Interviewer: This site mixes exposed hydrophobic side chains with acidic ones, so a binder must cover the former without stranding the charges. The target is a response regulator receiver domain-containing protein from Alphaproteobacteria.

Its sequence is: MPEEIFPFAVVADDDALARISSADILENAGFHVLEAADVNQALQILESNGQEVTLLLTDVRMPPNDRTGFELARECAASWPHISILVASGVAEPSPGDLPDGAIFIRKPLSSQRIYDRLQVLLPLSAQPALLKAAV

The starting minibinder, 94 residues long, is: GKLKYELELKTRTMVDDKGKLDENHPMYVIYFTDEDGNLVPVGALDVSGLSKKEIAAKFDELAKQVNAGLEKLGISEEERKEYAKQFAEIMAEQ

Structure prediction before any mutation:
């Protein structure tokens, strides 16, 4: 039997209510959630905790910072290749090259079901927290 | 439409920029429960280091956030007036 593990997730979103909503959804799925309001904060969290993190959920536009969630996703994939990446946007579909290999795009608005559906595709069963498996 | 769901206040403890749980920096979050039973945050107030009087002085700002959040969810003006009464009752308990 695999040991029950509460993996870490990072949520990067400059909109506090959207960030709290996403964090709540991921907590209900069984993640310990670390929150960031911009790309720089997310990278600092990853530098401190990246080996324990299994999921990054990032919005694309996080003003006033000039860097985007696509740039965060690419840096994350390059530096922490074990982290699964979900990129959220309300505006436009990604262009070729926007997403690192293996990252999945999700269109806003987010709901628990839309996030859970993406996570069950994105994460191998061994990396899925028990509550996520039950939510389907 | 009649009010189908209630507002709730929860205190949410945030993680600091070093990845540690920061129990000294709580946030008040007002949640709306949607038809699927999911809690949807509609207002948030950082109450770190604030006294009860200072928090109370910020309730009008939080009320405006909650009203705007409910409007984005498609809640009618008539229903939002009823939710404003619920909000006032919730905050009076603080």

How do they meet?

Designer: All structures and outcomes here are computed, not measured. Binder R12 forms salt bridges with target D24, E27 and E35, and binder Y31 hydrogen-bonds to D24. The binder's strand residues R12, V29 and P41 gather around target I20, while its loop residues M14 and V15 rest on target E35 and L34, respectively.

Interviewer: What does the first step, R12->Y/N38->Q/P41->V, do to the binder?

Designer: It scores far below the start. No reliable binding pose is predicted. Tyrosine cannot make arginine's salt bridges, and valine reshapes the contact with target L17, I20 and S21. Either could matter, whereas binder N38 only grazes the target.

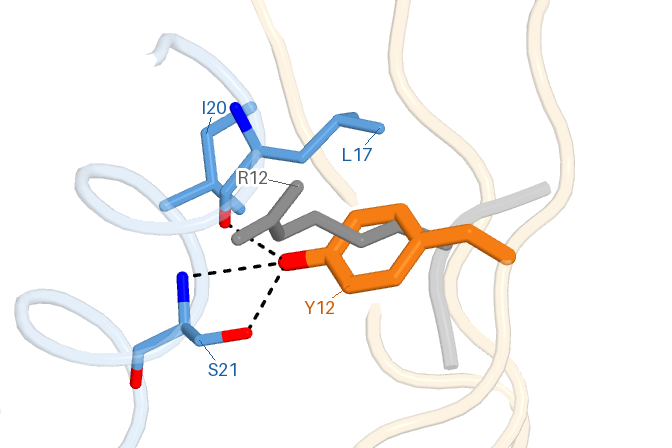
R12->Y near target L17, I20 and S21, with the old side chain in gray overlaid on the new pose, the new one in orange and target residues in blue. Each close-up shows one of several predicted models, with close polar atoms joined by dashes; some don't hold up in repeat predictions, and the text doesn't count them.

Interviewer: And R12->S/M14->I?

Designer: This falls far below the start, with no dependable pose. Serine is short and neutral, so it probably leaves the target's acids unpaired, while branched isoleucine may fit differently against target E35.

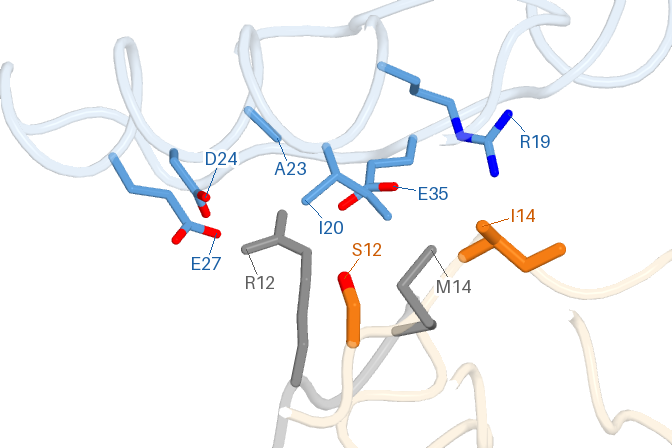
R12->S/M14->I with target I20, D24, E27 and E35.

Interviewer: What about M14->V/Y31->F?

Designer: The pair scores far below the start, and its placement is uncertain. Phenylalanine keeps the ring but lacks the hydroxyl that bonds to target D24. That is a plausible cause, though valine also shortens the side chain lying against target E35.

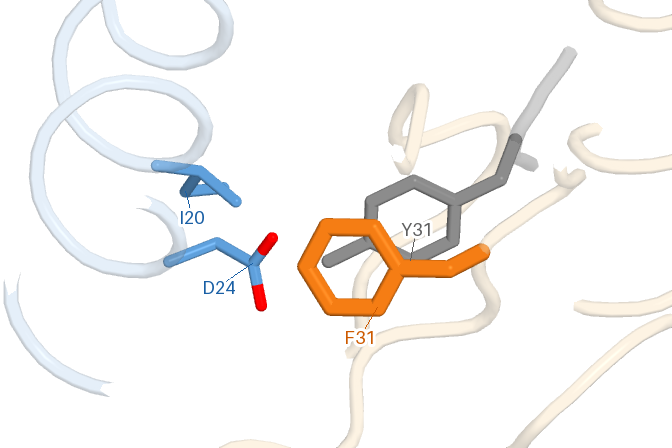
Y31->F with target I20 and D24.

Interviewer: How does G19->Y/Y31->N/P41->V fare?

Designer: Far below the start, without a convincing pose. Asparagine may not reach target D24 as tyrosine does. The proline contact also changes, and a bulky ring replaces a loop glycine that skims target L34 and N49.

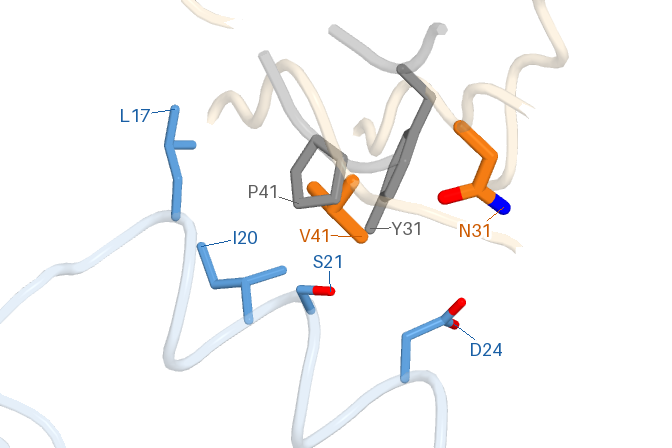
Y31->N/P41->V with target L17, I20, S21 and D24.

Interviewer: And M27->Q/F59->Y?

Designer: That scores above the start and becomes the working design. Binder position 27, on the second strand, only brushes target I20 before and after, and helical position 59 has no lasting target contact either way. Both become more polar, but the contacts do not explain the gain.

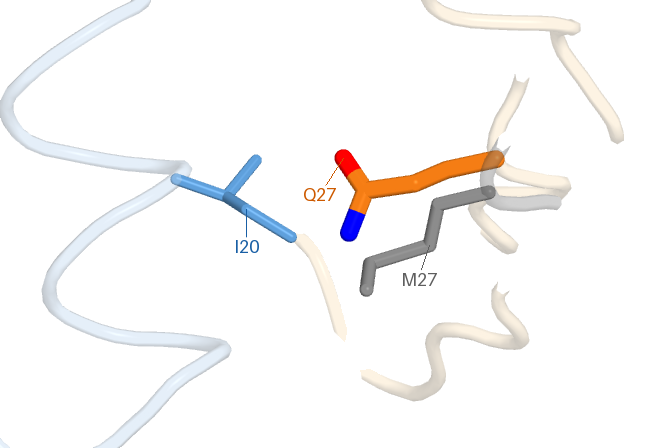
M27->Q with target I20.

Interviewer: What comes of R12->F/P41->N/K72->E?

Designer: It scores far below the working design and has no trustworthy pose. Phenylalanine removes the charge facing the target's acids, and asparagine brings a polar amide to a largely hydrophobic patch. Binder K72, whose charge is reversed, has only a glancing contact with target D15 to lose.

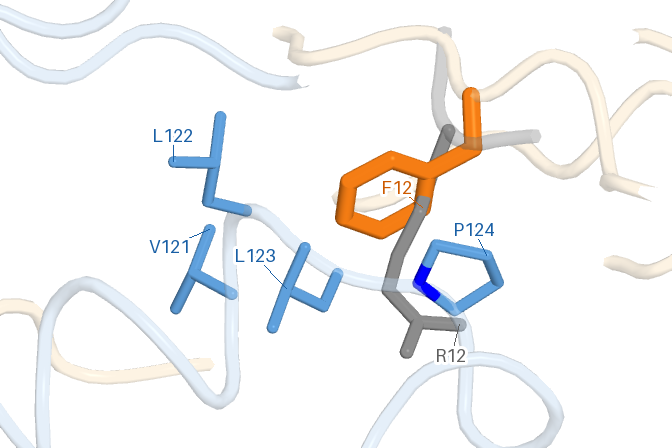
R12->F, with the old binder overlaid on the new pose, near target V121, L122, L123 and P124.

Interviewer: And P41->W/V42->K?

Designer: This lands far below the working design, with its docking unresolved. Tryptophan may be too large for the place where compact proline sits, and lysine adds a charge to the third strand near hydrophobic target L17.

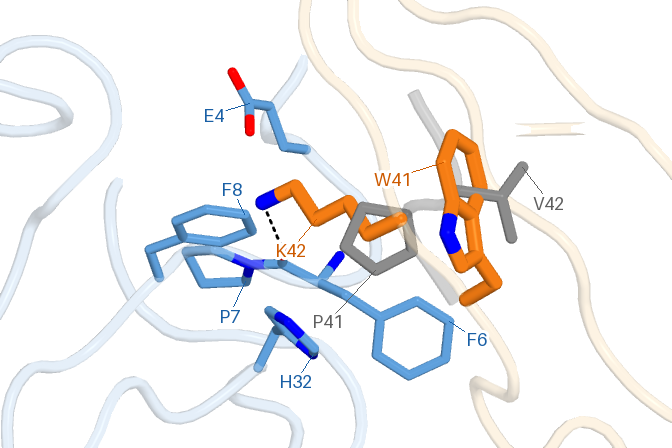
P41->W/V42->K, overlaid in the new pose, with target E4, F6, P7, F8 and H32.

Interviewer: What about R12->M/K18->R?

Designer: It scores far below the working design, and no firm pose emerges. Methionine is long and could plausibly cover target I20, but it cannot form salt bridges. Since binder K18 only skims target F8 and N49 and arginine keeps its charge, position 12 is the likelier cause.

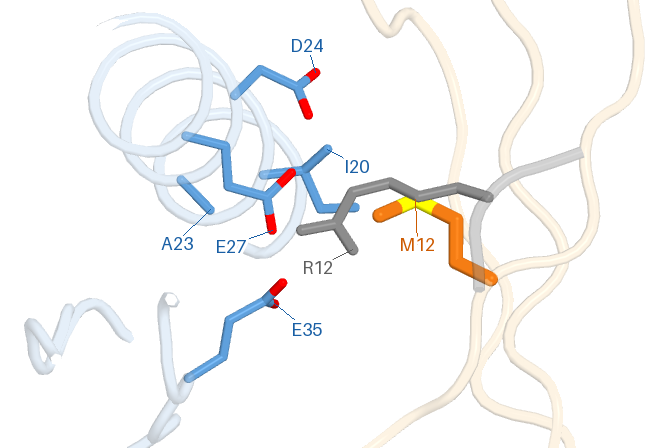
R12->M with target I20, D24, E27 and E35.

Interviewer: How does G19->Y/Y31->M/V42->R compare?

Designer: It comes in far below the working design, with no reliable placement. Methionine cannot replace the hydroxyl's bond to target D24, but added bulk in the loop and a charge near target L17 may contribute too.

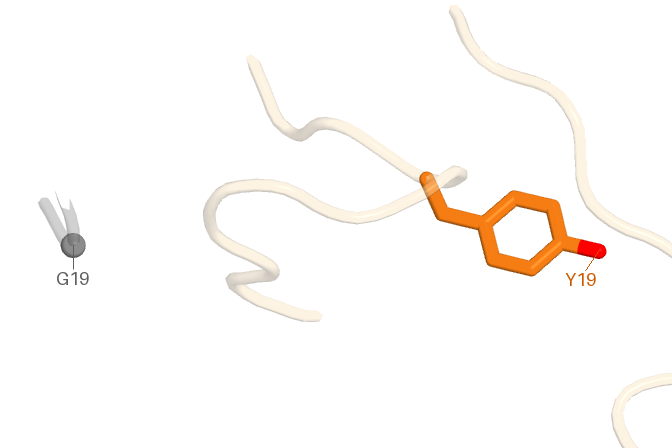
G19->Y, overlaid in the new pose, with no target residue close enough to draw.

Interviewer: And R12->K/D16->N/G69->N?

Designer: This scores far above the working design, and all three substitutions carry forward. Lysine keeps the salt bridges to target D24 and E35 while giving up arginine's contacts with E27 and I20. Binder position 16 loses a faint contact with target L34, and position 69 gains one with target L17.

The pose also shifts: binder M14 settles against target E35, binder V15 reaches target I45, and binder K18 makes a backbone hydrogen bond to target S48. Closer engagement of this loop may explain the gain, though no single substitution can take the credit.

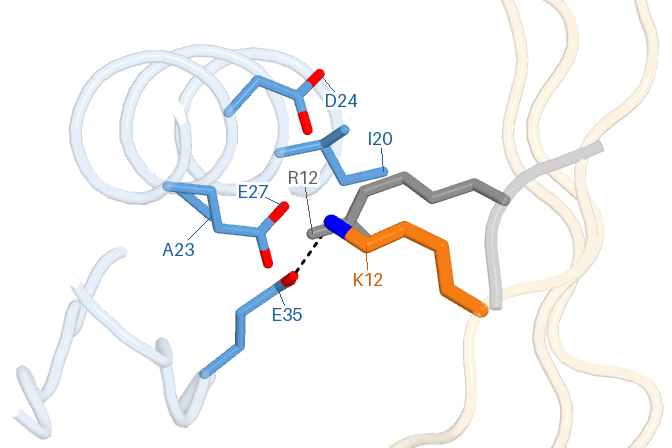
R12->K with target I20, D24, E27 and E35.

Interviewer: From there, what does K18->M/K20->E/Y31->Q do?

Designer: It drops far below the new working design and lacks a credible pose. Binder K20 lies against target S48 and hydrogen-bonds to its backbone and to target N49. Glutamate's side chain cannot donate such bonds, and glutamine at 31 removes the ring resting on target D24.

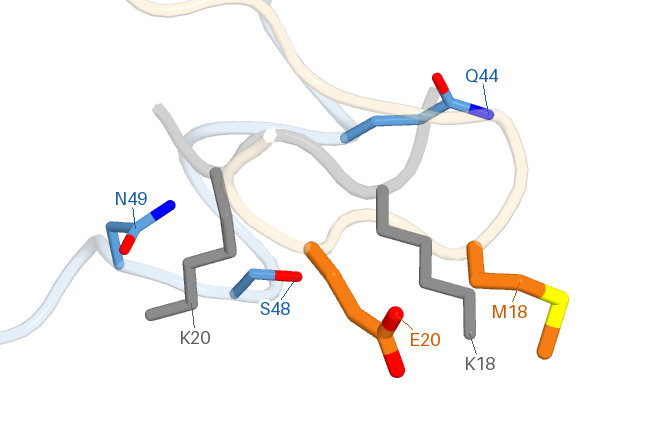
K18->M/K20->E with target Q44, S48 and N49.

Interviewer: And K12->Y/L21->I?

Designer: Far below the working design, with an uncertain pose. Tyrosine removes the charge pairing with target D24 and E35, and isoleucine's branching may disturb the fit that leucine has on target L34.

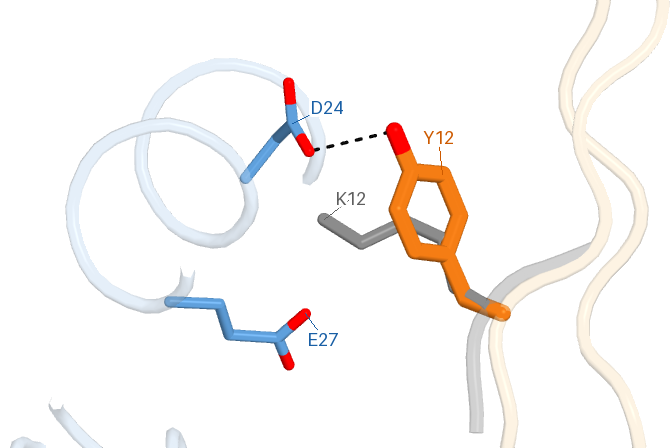
K12->Y, overlaid in the new pose, with target D24 and E27.

Interviewer: What about D17->N/K20->Q/V29->A?

Designer: That step scores far below the working design. Glutamine loses lysine's hold on target S48 and N49, alanine hardly reaches target I20, and binder position 17 stays marginal. Binder K12 and Q27 now lean on I20, and Q27 hydrogen-bonds to target R19, but these gains apparently do not compensate.

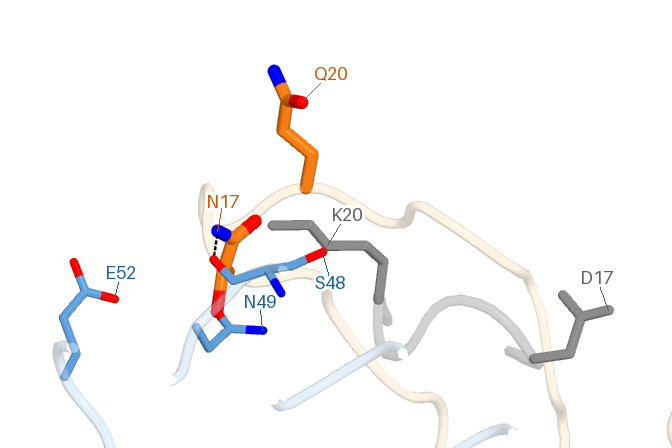
D17->N/K20->Q, overlaid in the new pose, with target S48, N49 and E52.

Interviewer: And D17->Q/K20->N/G43->R?

Designer: The result is far below the working design, with no settled pose. Asparagine may be too short to reproduce lysine's bonds to target S48 and N49. Arginine also introduces bulk and charge near target L17, while binder D17 has little contact to lose.

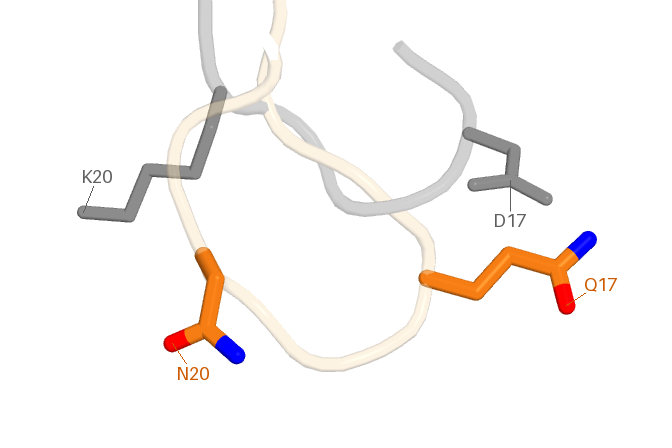
D17->Q/K20->N, overlaid in the new pose, with no target residue near enough to show.

Interviewer: How does K18->M/L21->S do?

Designer: It scores far below the working design. Serine loses leucine's packing on target L34, and position 18 loses its backbone bond to target S48. The binder shifts, separating its K12 from target E35 and its V15 from target L34 and I45. Leucine may help seat the whole loop, but its effect is not isolated.

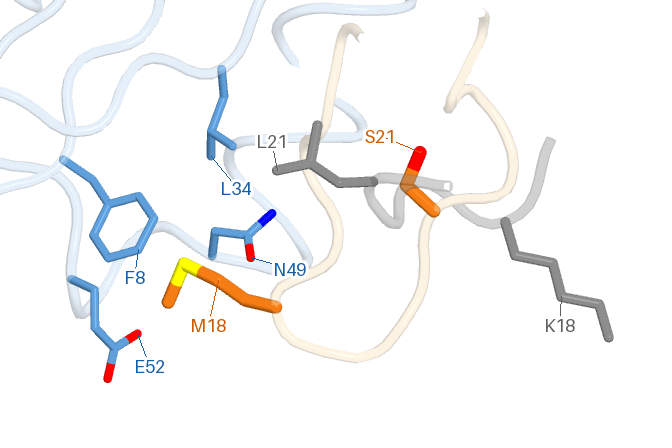
K18->M/L21->S, overlaid in the new pose, with target F8, L34, N49 and E52.

Interviewer: And P41->T/G43->A?

Designer: These fall far below the working design, leaving no dependable pose. Threonine replaces the proline ring lying on target I20 and S21, and alanine adds a methyl near target L17. Both alter backbone preferences, so the strand's shape may suffer.

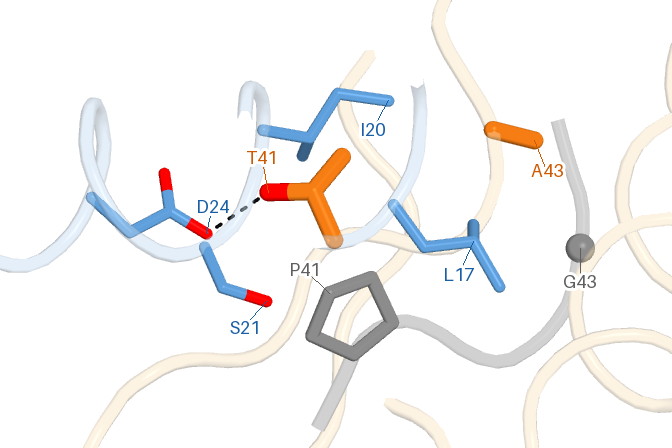
P41->T/G43->A with target L17, I20, S21 and D24.

Interviewer: What about G19->Y/P41->M?

Designer: It scores far below the working design and cannot be placed with confidence. Binder G19 makes a backbone hydrogen bond to target N49, perhaps in a geometry that tyrosine disfavors. Methionine is hydrophobic but lacks proline's compact rigidity against target I20 and S21.

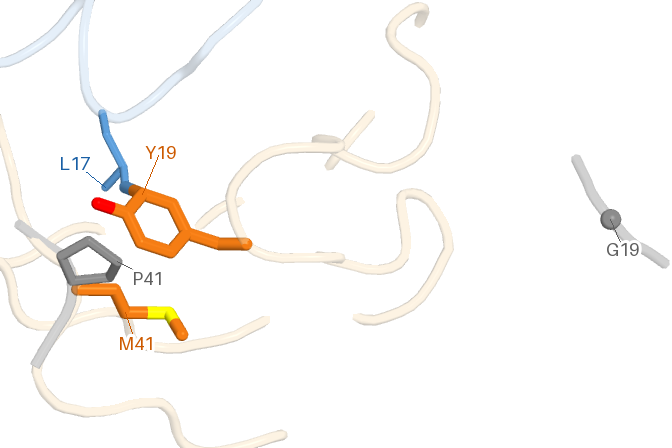
G19->Y/P41->M, overlaid in the new pose, with target L17.

Interviewer: Which design is best overall?

Designer: The one carrying R12->K/D16->N/M27->Q/F59->Y/G69->N. It scores far above the start, with a confidently predicted interface.

Its sequence is: GKLKYELELKTKTMVNDKGKLDENHPQYVIYFTDEDGNLVPVGALDVSGLSKKEIAAKYDELAKQVNANLEKLGISEEERKEYAKQFAEIMAEQ

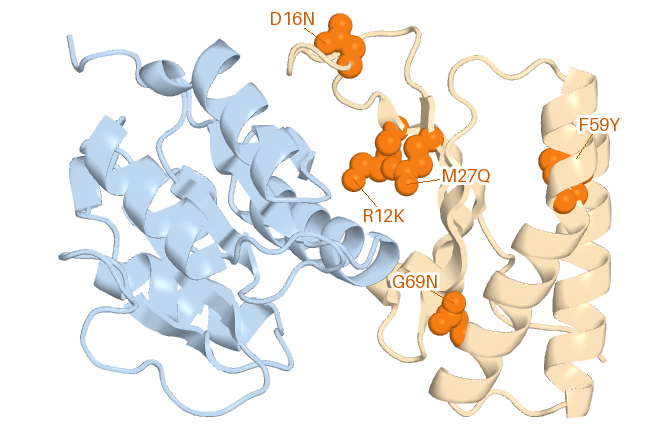
The final complex, with the target pale blue, the binder pale orange and side chains that differ from the start as orange spheres.

Interviewer: So what does this target want from a binder?

Designer: On the binder's strands, the predictions favor a positive charge at 12, lysine in the best design, for target D24 and E35. They favor tyrosine's ring and hydroxyl at 31 for D24, and compact, nonpolar V29 and P41 around target I20.

In the binder's loop, they favor M14 against target E35, hydrophobic V15 and L21 over the target's L34 and I45 patch, and hydrogen bonds to target S48 and N49 from K20 and the backbone of K18 and G19.

They disfavor neutralizing position 12, removing the hydroxyl at 31, shrinking the hydrophobic contacts, or replacing G19, K20 or P41. Because every step combines substitutions, each of these preferences remains an inference.